Interviewer: The target is a bacterial DUF3795 domain-containing protein: MNYQKMTAPCGLDCFNCQMWLASKDDNLRKTISENYGIPYNMAVCKGCRAHGGQIPFLGMKEPCNVYKCITAKGVEICSDCDEFPCDHLHPYADKAGMVPHNTKVFNLCLIKKMGLESWAEDKAAQVKKTYFGGVFKL

The starting binder is a nanobody, numbered sequentially along its chain: QVQLVESGGGLVRTGGSLRLSCAASGSDFGLFFEKWYRQAPGLQREWIATIFFGDGVYYASSVEGRFTGSRENEETVYLYLNNLEPEDTAVYYCEVVDFFSFRSYWGQGTQVTVSS

The two are predicted to dock like this:
Amino acid sequence: MNYQKMTAPCGLDCFNCQMWLASKDDNLRKTISENYGIPYNMAVCKGCRAHGGQIPFLGMKEPCNVYKCITAKGVEICSDCDEFPCDHLHPYADKAGMVPHNTKVFNLCLIKKMGLESWAEDKAAQVKKTYFGGVFKL
Amino acid sequence: QVQLVESGGGLVRTGGSLRLSCAASGSDFGLFFEKWYRQAPGLQREWIATIFFGDGVYYASSVEGRFTGSRENEETVYLYLNNLEPEDTAVYYCEVVDFFSFRSYWGQGTQVTVSS
């Protein structure tokens, strides 16, 4: 797995995303297509970077603001930006009300602390499962 | 504990327009896809539109060009029904599908009646 290509600039783990996994599993892809009510050809994702920050299955008309920003600055990931953490990563900056547990800033902090590969292998899946599963215990 | 409320149905003449809304409330949300269905008396529920997080919309061929879906905000989507015909008479339902779990939630429906 190339974690540099499969980690969004904003800290999302595309390599663990159901839409990426659907590109490799036709049964999952059919399930997603049926449950979301989207065409089969839209029930996949190649990762944020491969789509230039403009994710087709989300119906985006342009790249997200984070992708525009890092492209203009020549920065590969927001954790390497001198202004991290900034308002582009604000919990409500990208419709955070629809995703009540924003993992972006936490992942970027983990990446700074542990390094990209250690985070991707040891932590990313746990963070995703905990946030979207709704249960966490210290 | 997600609750959905459809509204905006009513009686309208052929060629008329209505705006339906689907408002979601409750505890924490994941990413949701809002789907619109309709059910005429004695028929099976028919999918008519899906509204995405990024304001993209897919339509069934039966309504494409006449119906327009849009997202107002994180909790509310609209379905604009234009050039209505008597065959559009149905109860219109909103379904919200959680991105992560595939769990779905349904509203009670809103009646649309199109008269000649």

Where do they meet?

Designer: On the target's helical residues Q18, M19, T31, I32, E34 to Y36, M42, P56 to L58 and F132, and its loops around G37, G59 and M98. The structures and binding outcomes are all computational estimates, and none has been measured. Each candidate is compared with the parent sequence, the best nanobody so far.

Interviewer: What does G30Y+F102S do?

Designer: Predicted affinity falls sharply. Binder G30, in CDR1, only grazes the target, while F102, in CDR3, rests against target T31, I32, N35 and Y36. Losing that ring may matter, but the candidate has no reliable pose, and either edit could be responsible.

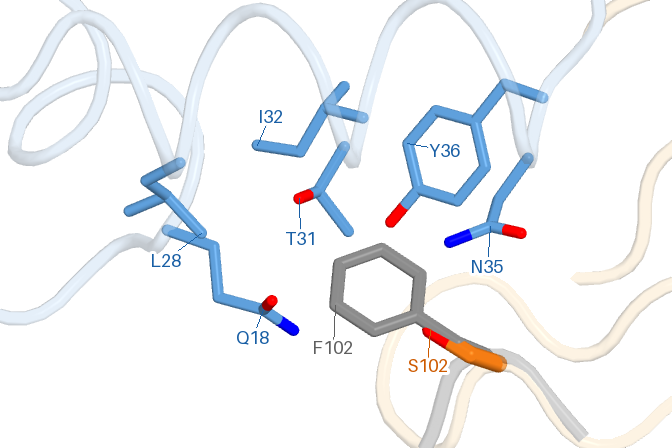
F102S, overlaid on the parent's pose near target T31, I32, N35 and Y36, with the old side chain gray, the new orange and target residues blue. Throughout, dashed lines are the polar contacts of just the one model drawn; a bond that most other predictions lack is treated as absent in the text.

Interviewer: And F53S+G56R, in CDR2?

Designer: It ranks far worse. In the parent, binder F53 touches target L58 and M98, and G56 skims target L58 and G59. Serine removes hydrophobic surface and arginine adds bulk, but without a dependable pose the cause is uncertain.

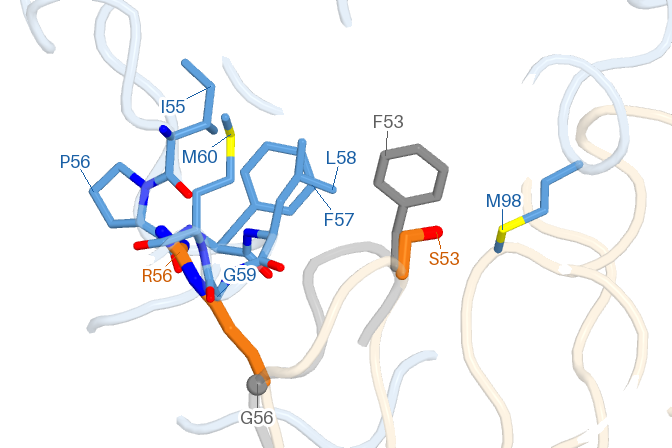
F53S+G56R, overlaid on the parent's pose near target L58, G59 and M98.

Interviewer: How about F29Y+F99Q?

Designer: It is a much poorer predicted binder, again with no trustworthy pose. Binder F29 is peripheral, but F99 lies against target M19, Y36 and F57. Polar glutamine probably suits that hydrophobic patch badly, though its effect isn't isolated.

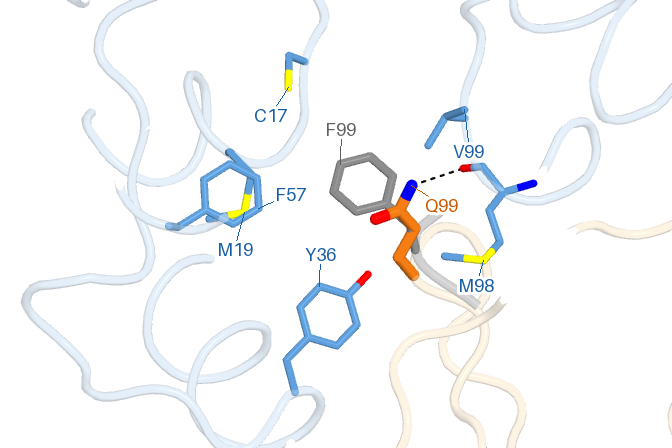
F99Q, with target M19, Y36 and F57.

Interviewer: What happens with G54A+D98K?

Designer: Computed binding goes up a great deal, and this becomes the parent sequence. The contacts don't explain it. Binder position 54 loses its backbone hydrogen bond to target L58, and position 98 hardly reaches the target as either residue. Binder F100 gains a backbone bond to target Y36, while F99 loses its bonds to target Q18 and Y36.

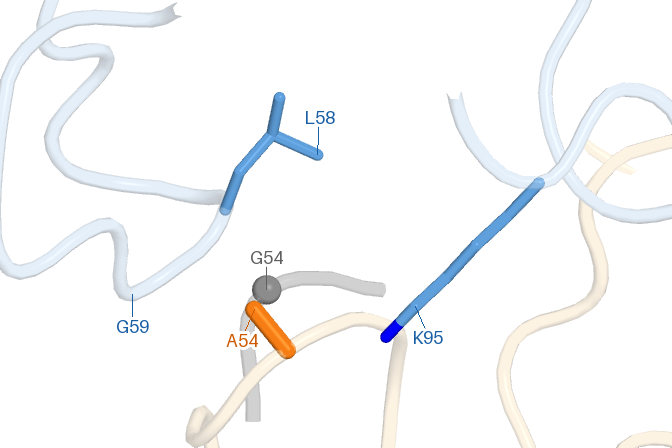
G54A, with target L58, G59 and K95.

Interviewer: Where does F53P+Y58V land?

Designer: It ranks better, so both edits carry forward. Binder position 53 trades target K95, M98 and V99 for L58, and V58 keeps target P39 but lets go of I38 and M42. Binder A54 now bonds to the backbone of target L58 and touches M60. The smaller residues may let CDR2 settle closer.

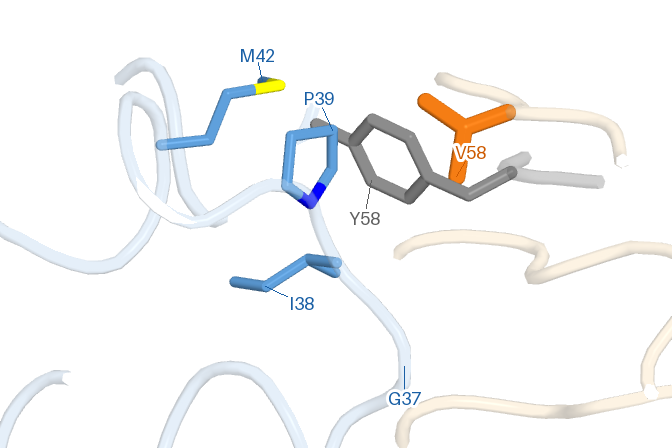
Y58V, with target I38, P39 and M42.

Interviewer: What about F100M, in CDR3?

Designer: Predicted affinity is about level, so the parent stays. Methionine keeps the backbone hydrogen bonds to target Q18 and Y36 and the contact with F132, suggesting the ring is dispensable.

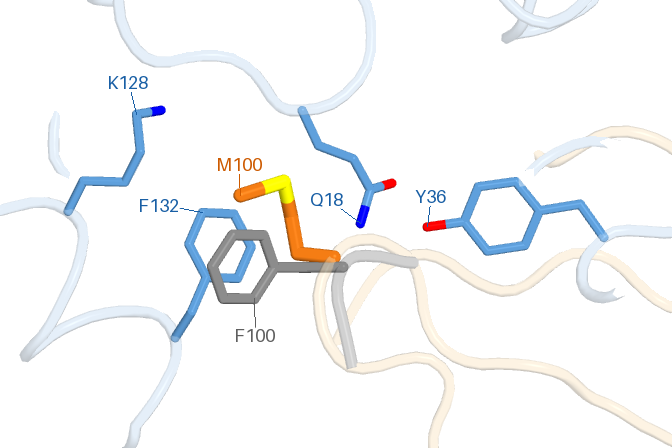
F100M, with target Q18, Y36 and F132.

Interviewer: And F52L?

Designer: It is a better predicted binder and becomes the parent sequence. Leucine keeps target L58 and G59 while releasing I38, M42 and F57. Elsewhere, binder F33 gains target F57, W47 reaches target G37, and the P53 backbone bonds to target K95. Leucine's shape may let its neighbours fit better.

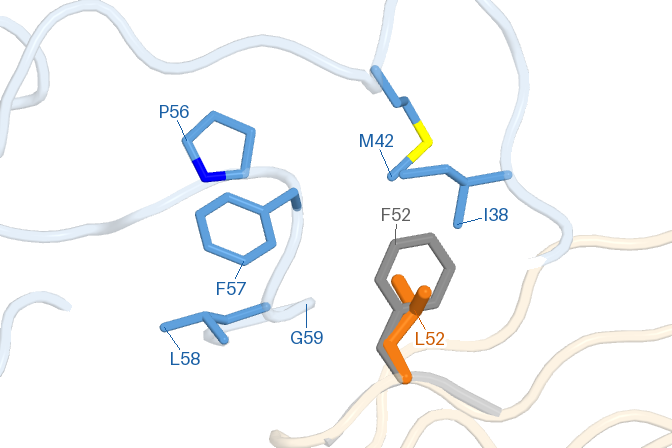
F52L, with target I38, M42, F57, L58 and G59.

Interviewer: What does F33Y do in CDR1?

Designer: Computed binding goes down. The ring still meets target Y36, I38 and F57, and tyrosine adds a hydrogen bond to F57's backbone. But binder F29 loses target P100, G30 loses its backbone bond to target M98, and W47 loses target G37. Accommodating the hydroxyl may disturb these outlying contacts.

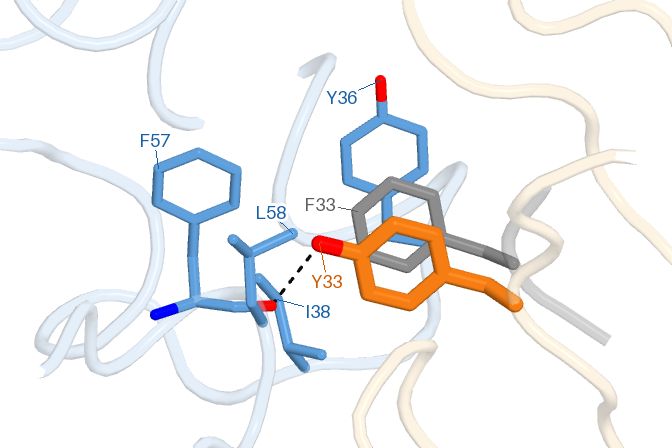
F33Y, with target Y36, I38 and F57.

Interviewer: How does L52I+F100G fare?

Designer: It ranks worse. Isoleucine keeps target L58 but swaps G59 for M42. Glycine retains the backbone bonds but has no side chain to lay against target Q18 and F132. The same outlying contacts disappear, and either edit could account for the drop.

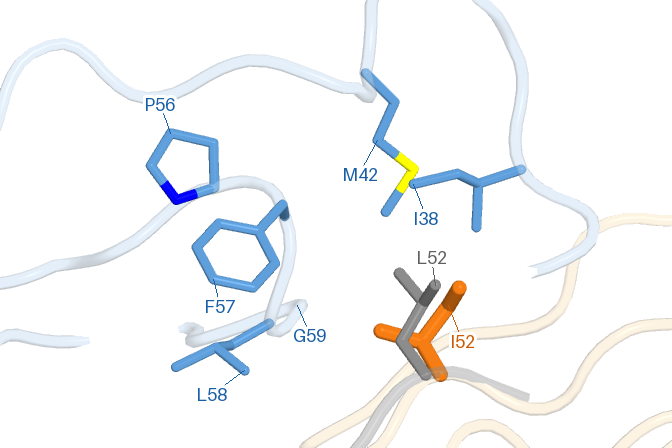
L52I, with target M42, L58 and G59.

Interviewer: And G30D+A54P?

Designer: The pair is computed to be strongly unfavorable. Binder position 30 loses its backbone bond to target M98, and position 54 loses its bond to target L58 and its contact with M60. Proline has no amide hydrogen to donate and restricts the backbone, which may contribute.

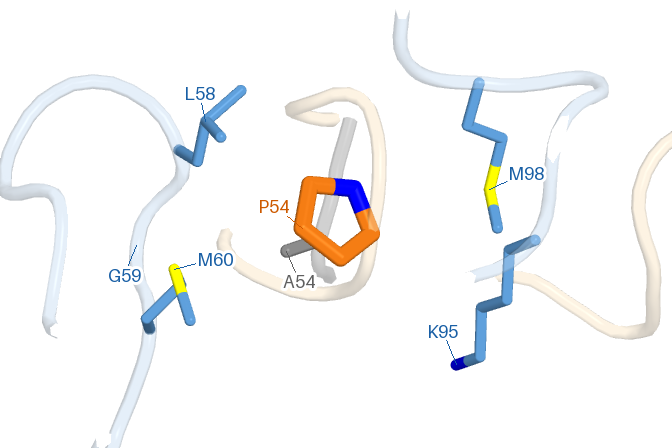
A54P, with target L58, M60 and M98.

Interviewer: What comes of F100E?

Designer: It ranks about the same and isn't kept. Glutamate preserves the backbone bonds to target Q18 and Y36 and still touches F132, so even a charge seems tolerated here.

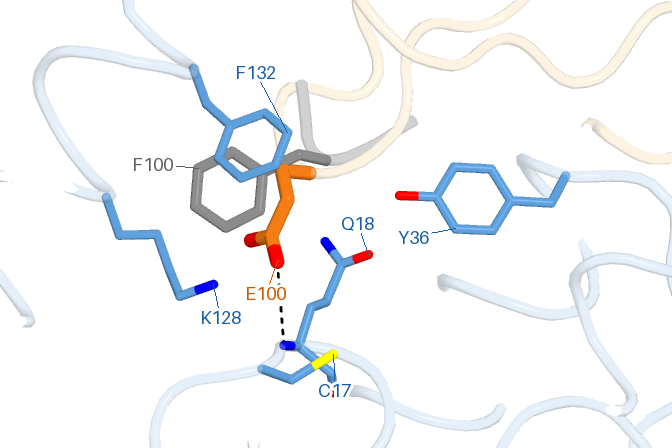
F100E, with target Q18, Y36 and F132.

Interviewer: What about G56P?

Designer: Predicted affinity falls steeply. Glycine's backbone hydrogen bond to target G59 gives way to simple contact, and the outlying contacts of binder F29, G30 and W47 vanish. This turn probably needs glycine's flexibility or small size, which also fits the G56R candidate.

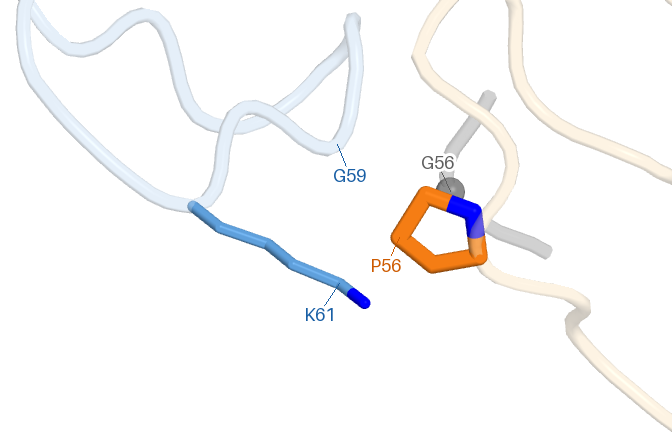
G56P, with target G59 and K61.

Interviewer: And K35T+F99V?

Designer: It is a far poorer predicted binder. Binder K35 bonds to the backbone of target E34 and N35, and threonine seems too short to reach. Valine largely withdraws from the target M19, Y36, F57 and F132 patch that binder F99 covers. Both losses are plausible causes.

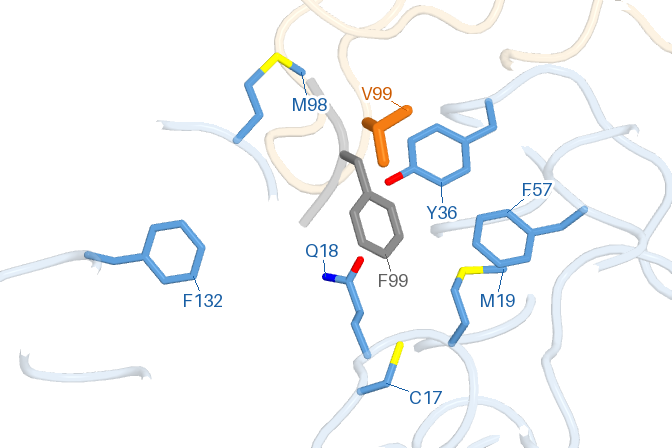
F99V, with target M19, Y36, F57 and F132.

Interviewer: What does F33V+F102H give?

Designer: Computed binding goes down heavily, and the pose shifts. Valine loses target F57 and only brushes Y36 and I38. Histidine hydrogen-bonds to target N35 but gives up T31, I32 and Y36. That polar bond apparently cannot offset losing both phenylalanines.

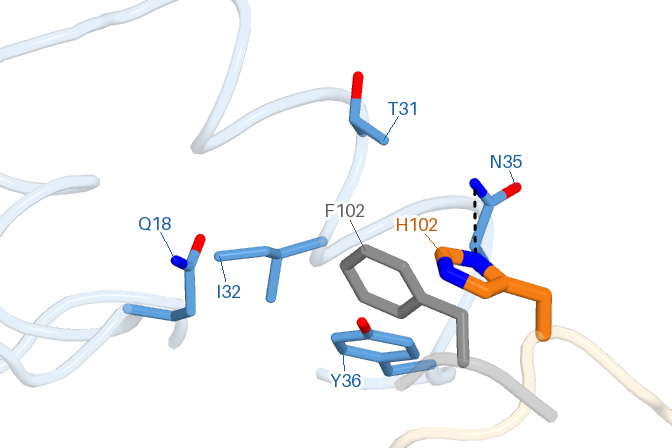
F102H, with target T31, I32, N35 and Y36.

Interviewer: What does F100M do now that the parent has L52?

Designer: Predicted affinity is again essentially unchanged, and the parent stays. Methionine reproduces phenylalanine's contacts with target Q18, Y36 and F132, although binder F99 slips off target F132.

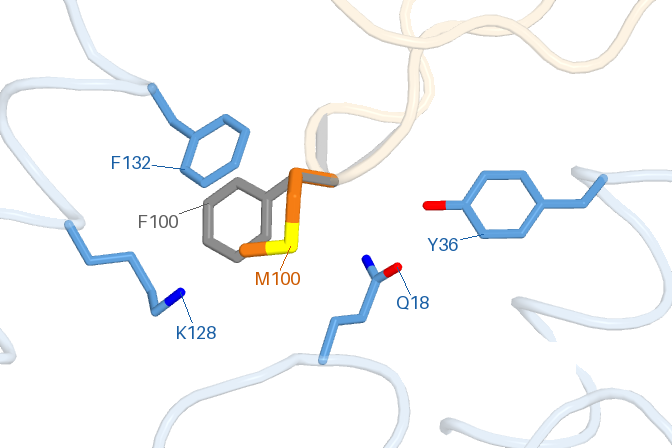
F100M, with target Q18, Y36 and F132.

Interviewer: And F100I+F102T?

Designer: The candidate ranks worse. Isoleucine touches target F132 but loses the backbone bonds to Q18 and Y36. Threonine only skims target N35, leaving the surface that binder F102 covers. Either could be costly.

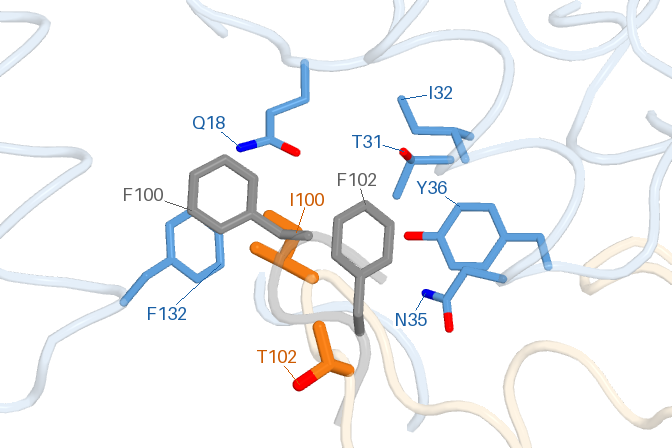
F100I+F102T, with target Q18, T31, I32, N35, Y36 and F132.

Interviewer: How about V97T, in CDR3?

Designer: Computed binding holds about steady, so valine stays. Threonine keeps the contacts with target N35 and Y36 and adds a hydrogen bond to N35's backbone. Binder K35 meanwhile loses its bond to target E34 and its contact with G37, so the changes may cancel.

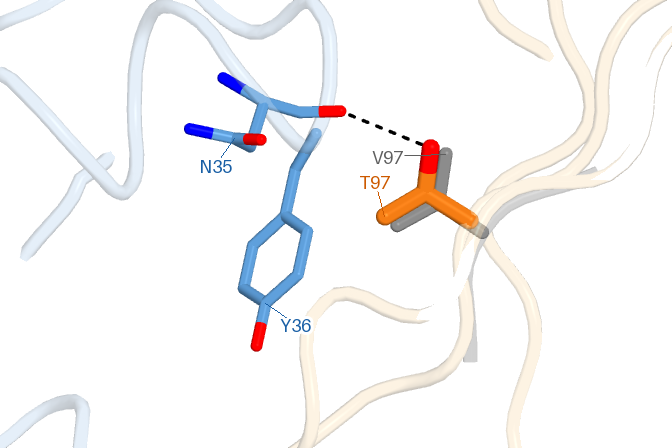
V97T, with target N35 and Y36.

Interviewer: And L52Y+F99L?

Designer: It is computed to be unfavorable. Tyrosine adds target I38, M42 and F57, much like the phenylalanine that leucine replaced at position 52. Binder L99 keeps target Y36 and F57 but misses M19 and F132, and the outlying contacts go too. The edits' effects can't be separated.

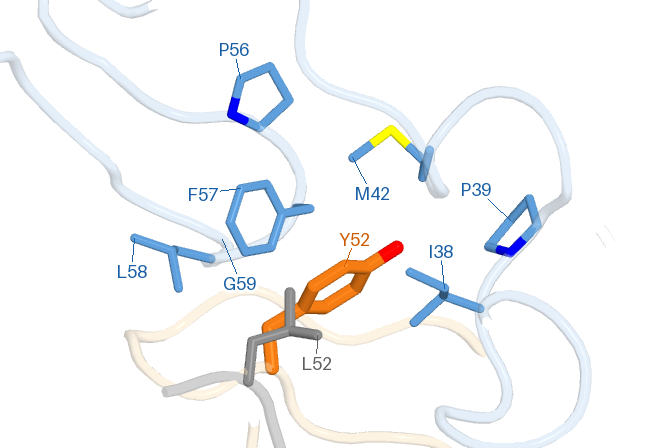
L52Y, with target I38, M42, F57, L58 and G59.

Interviewer: Which design is best overall?

Designer: The one carrying F52L+F53P+G54A+Y58V+D98K. It is a far better predicted binder than the start, with a confidently modelled interface: QVQLVESGGGLVRTGGSLRLSCAASGSDFGLFFEKWYRQAPGLQREWIATILPADGVVYASSVEGRFTGSRENEETVYLYLNNLEPEDTAVYYCEVVKFFSFRSYWGQGTQVTVSS

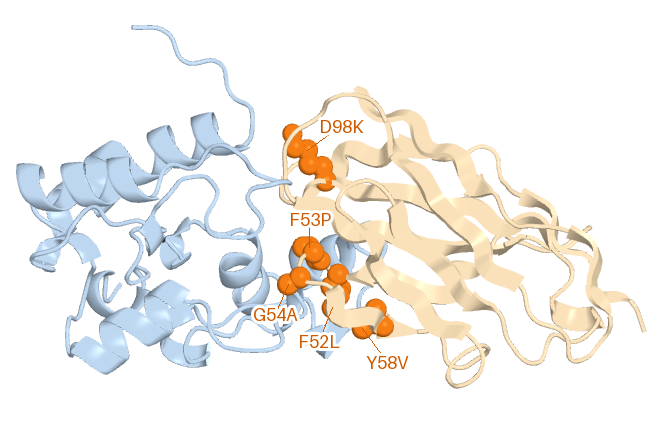
The whole final complex, with the target pale blue, the binder pale orange and the side chains that differ from the start as orange spheres.

Interviewer: So what does this target want from a binder?

Designer: The predictions favor phenylalanines around target Y36, at binder positions 33, 99 and 102, with the long K35 reaching the target's backbone. Every candidate replacing one of these ranks worse, though only F33Y is an isolated edit.

Along target L58 to M60, they favor a compact CDR2 that makes backbone hydrogen bonds, with leucine at binder position 52 and glycine at 56. Binder P53, A54, V58 and K98 belong to favorable pairs, so their individual worth is unknown. Binder position 100 accepts phenylalanine, methionine or glutamate, and 97 accepts valine or threonine.

The predictions argue against shrinking the aromatic anchors, adding a hydroxyl at binder position 33, or putting proline at 56. They also favor keeping binder F29, G30 and W47 against the target, since those contacts often vanish in poorer candidates, even ones that gain a hydrogen bond elsewhere.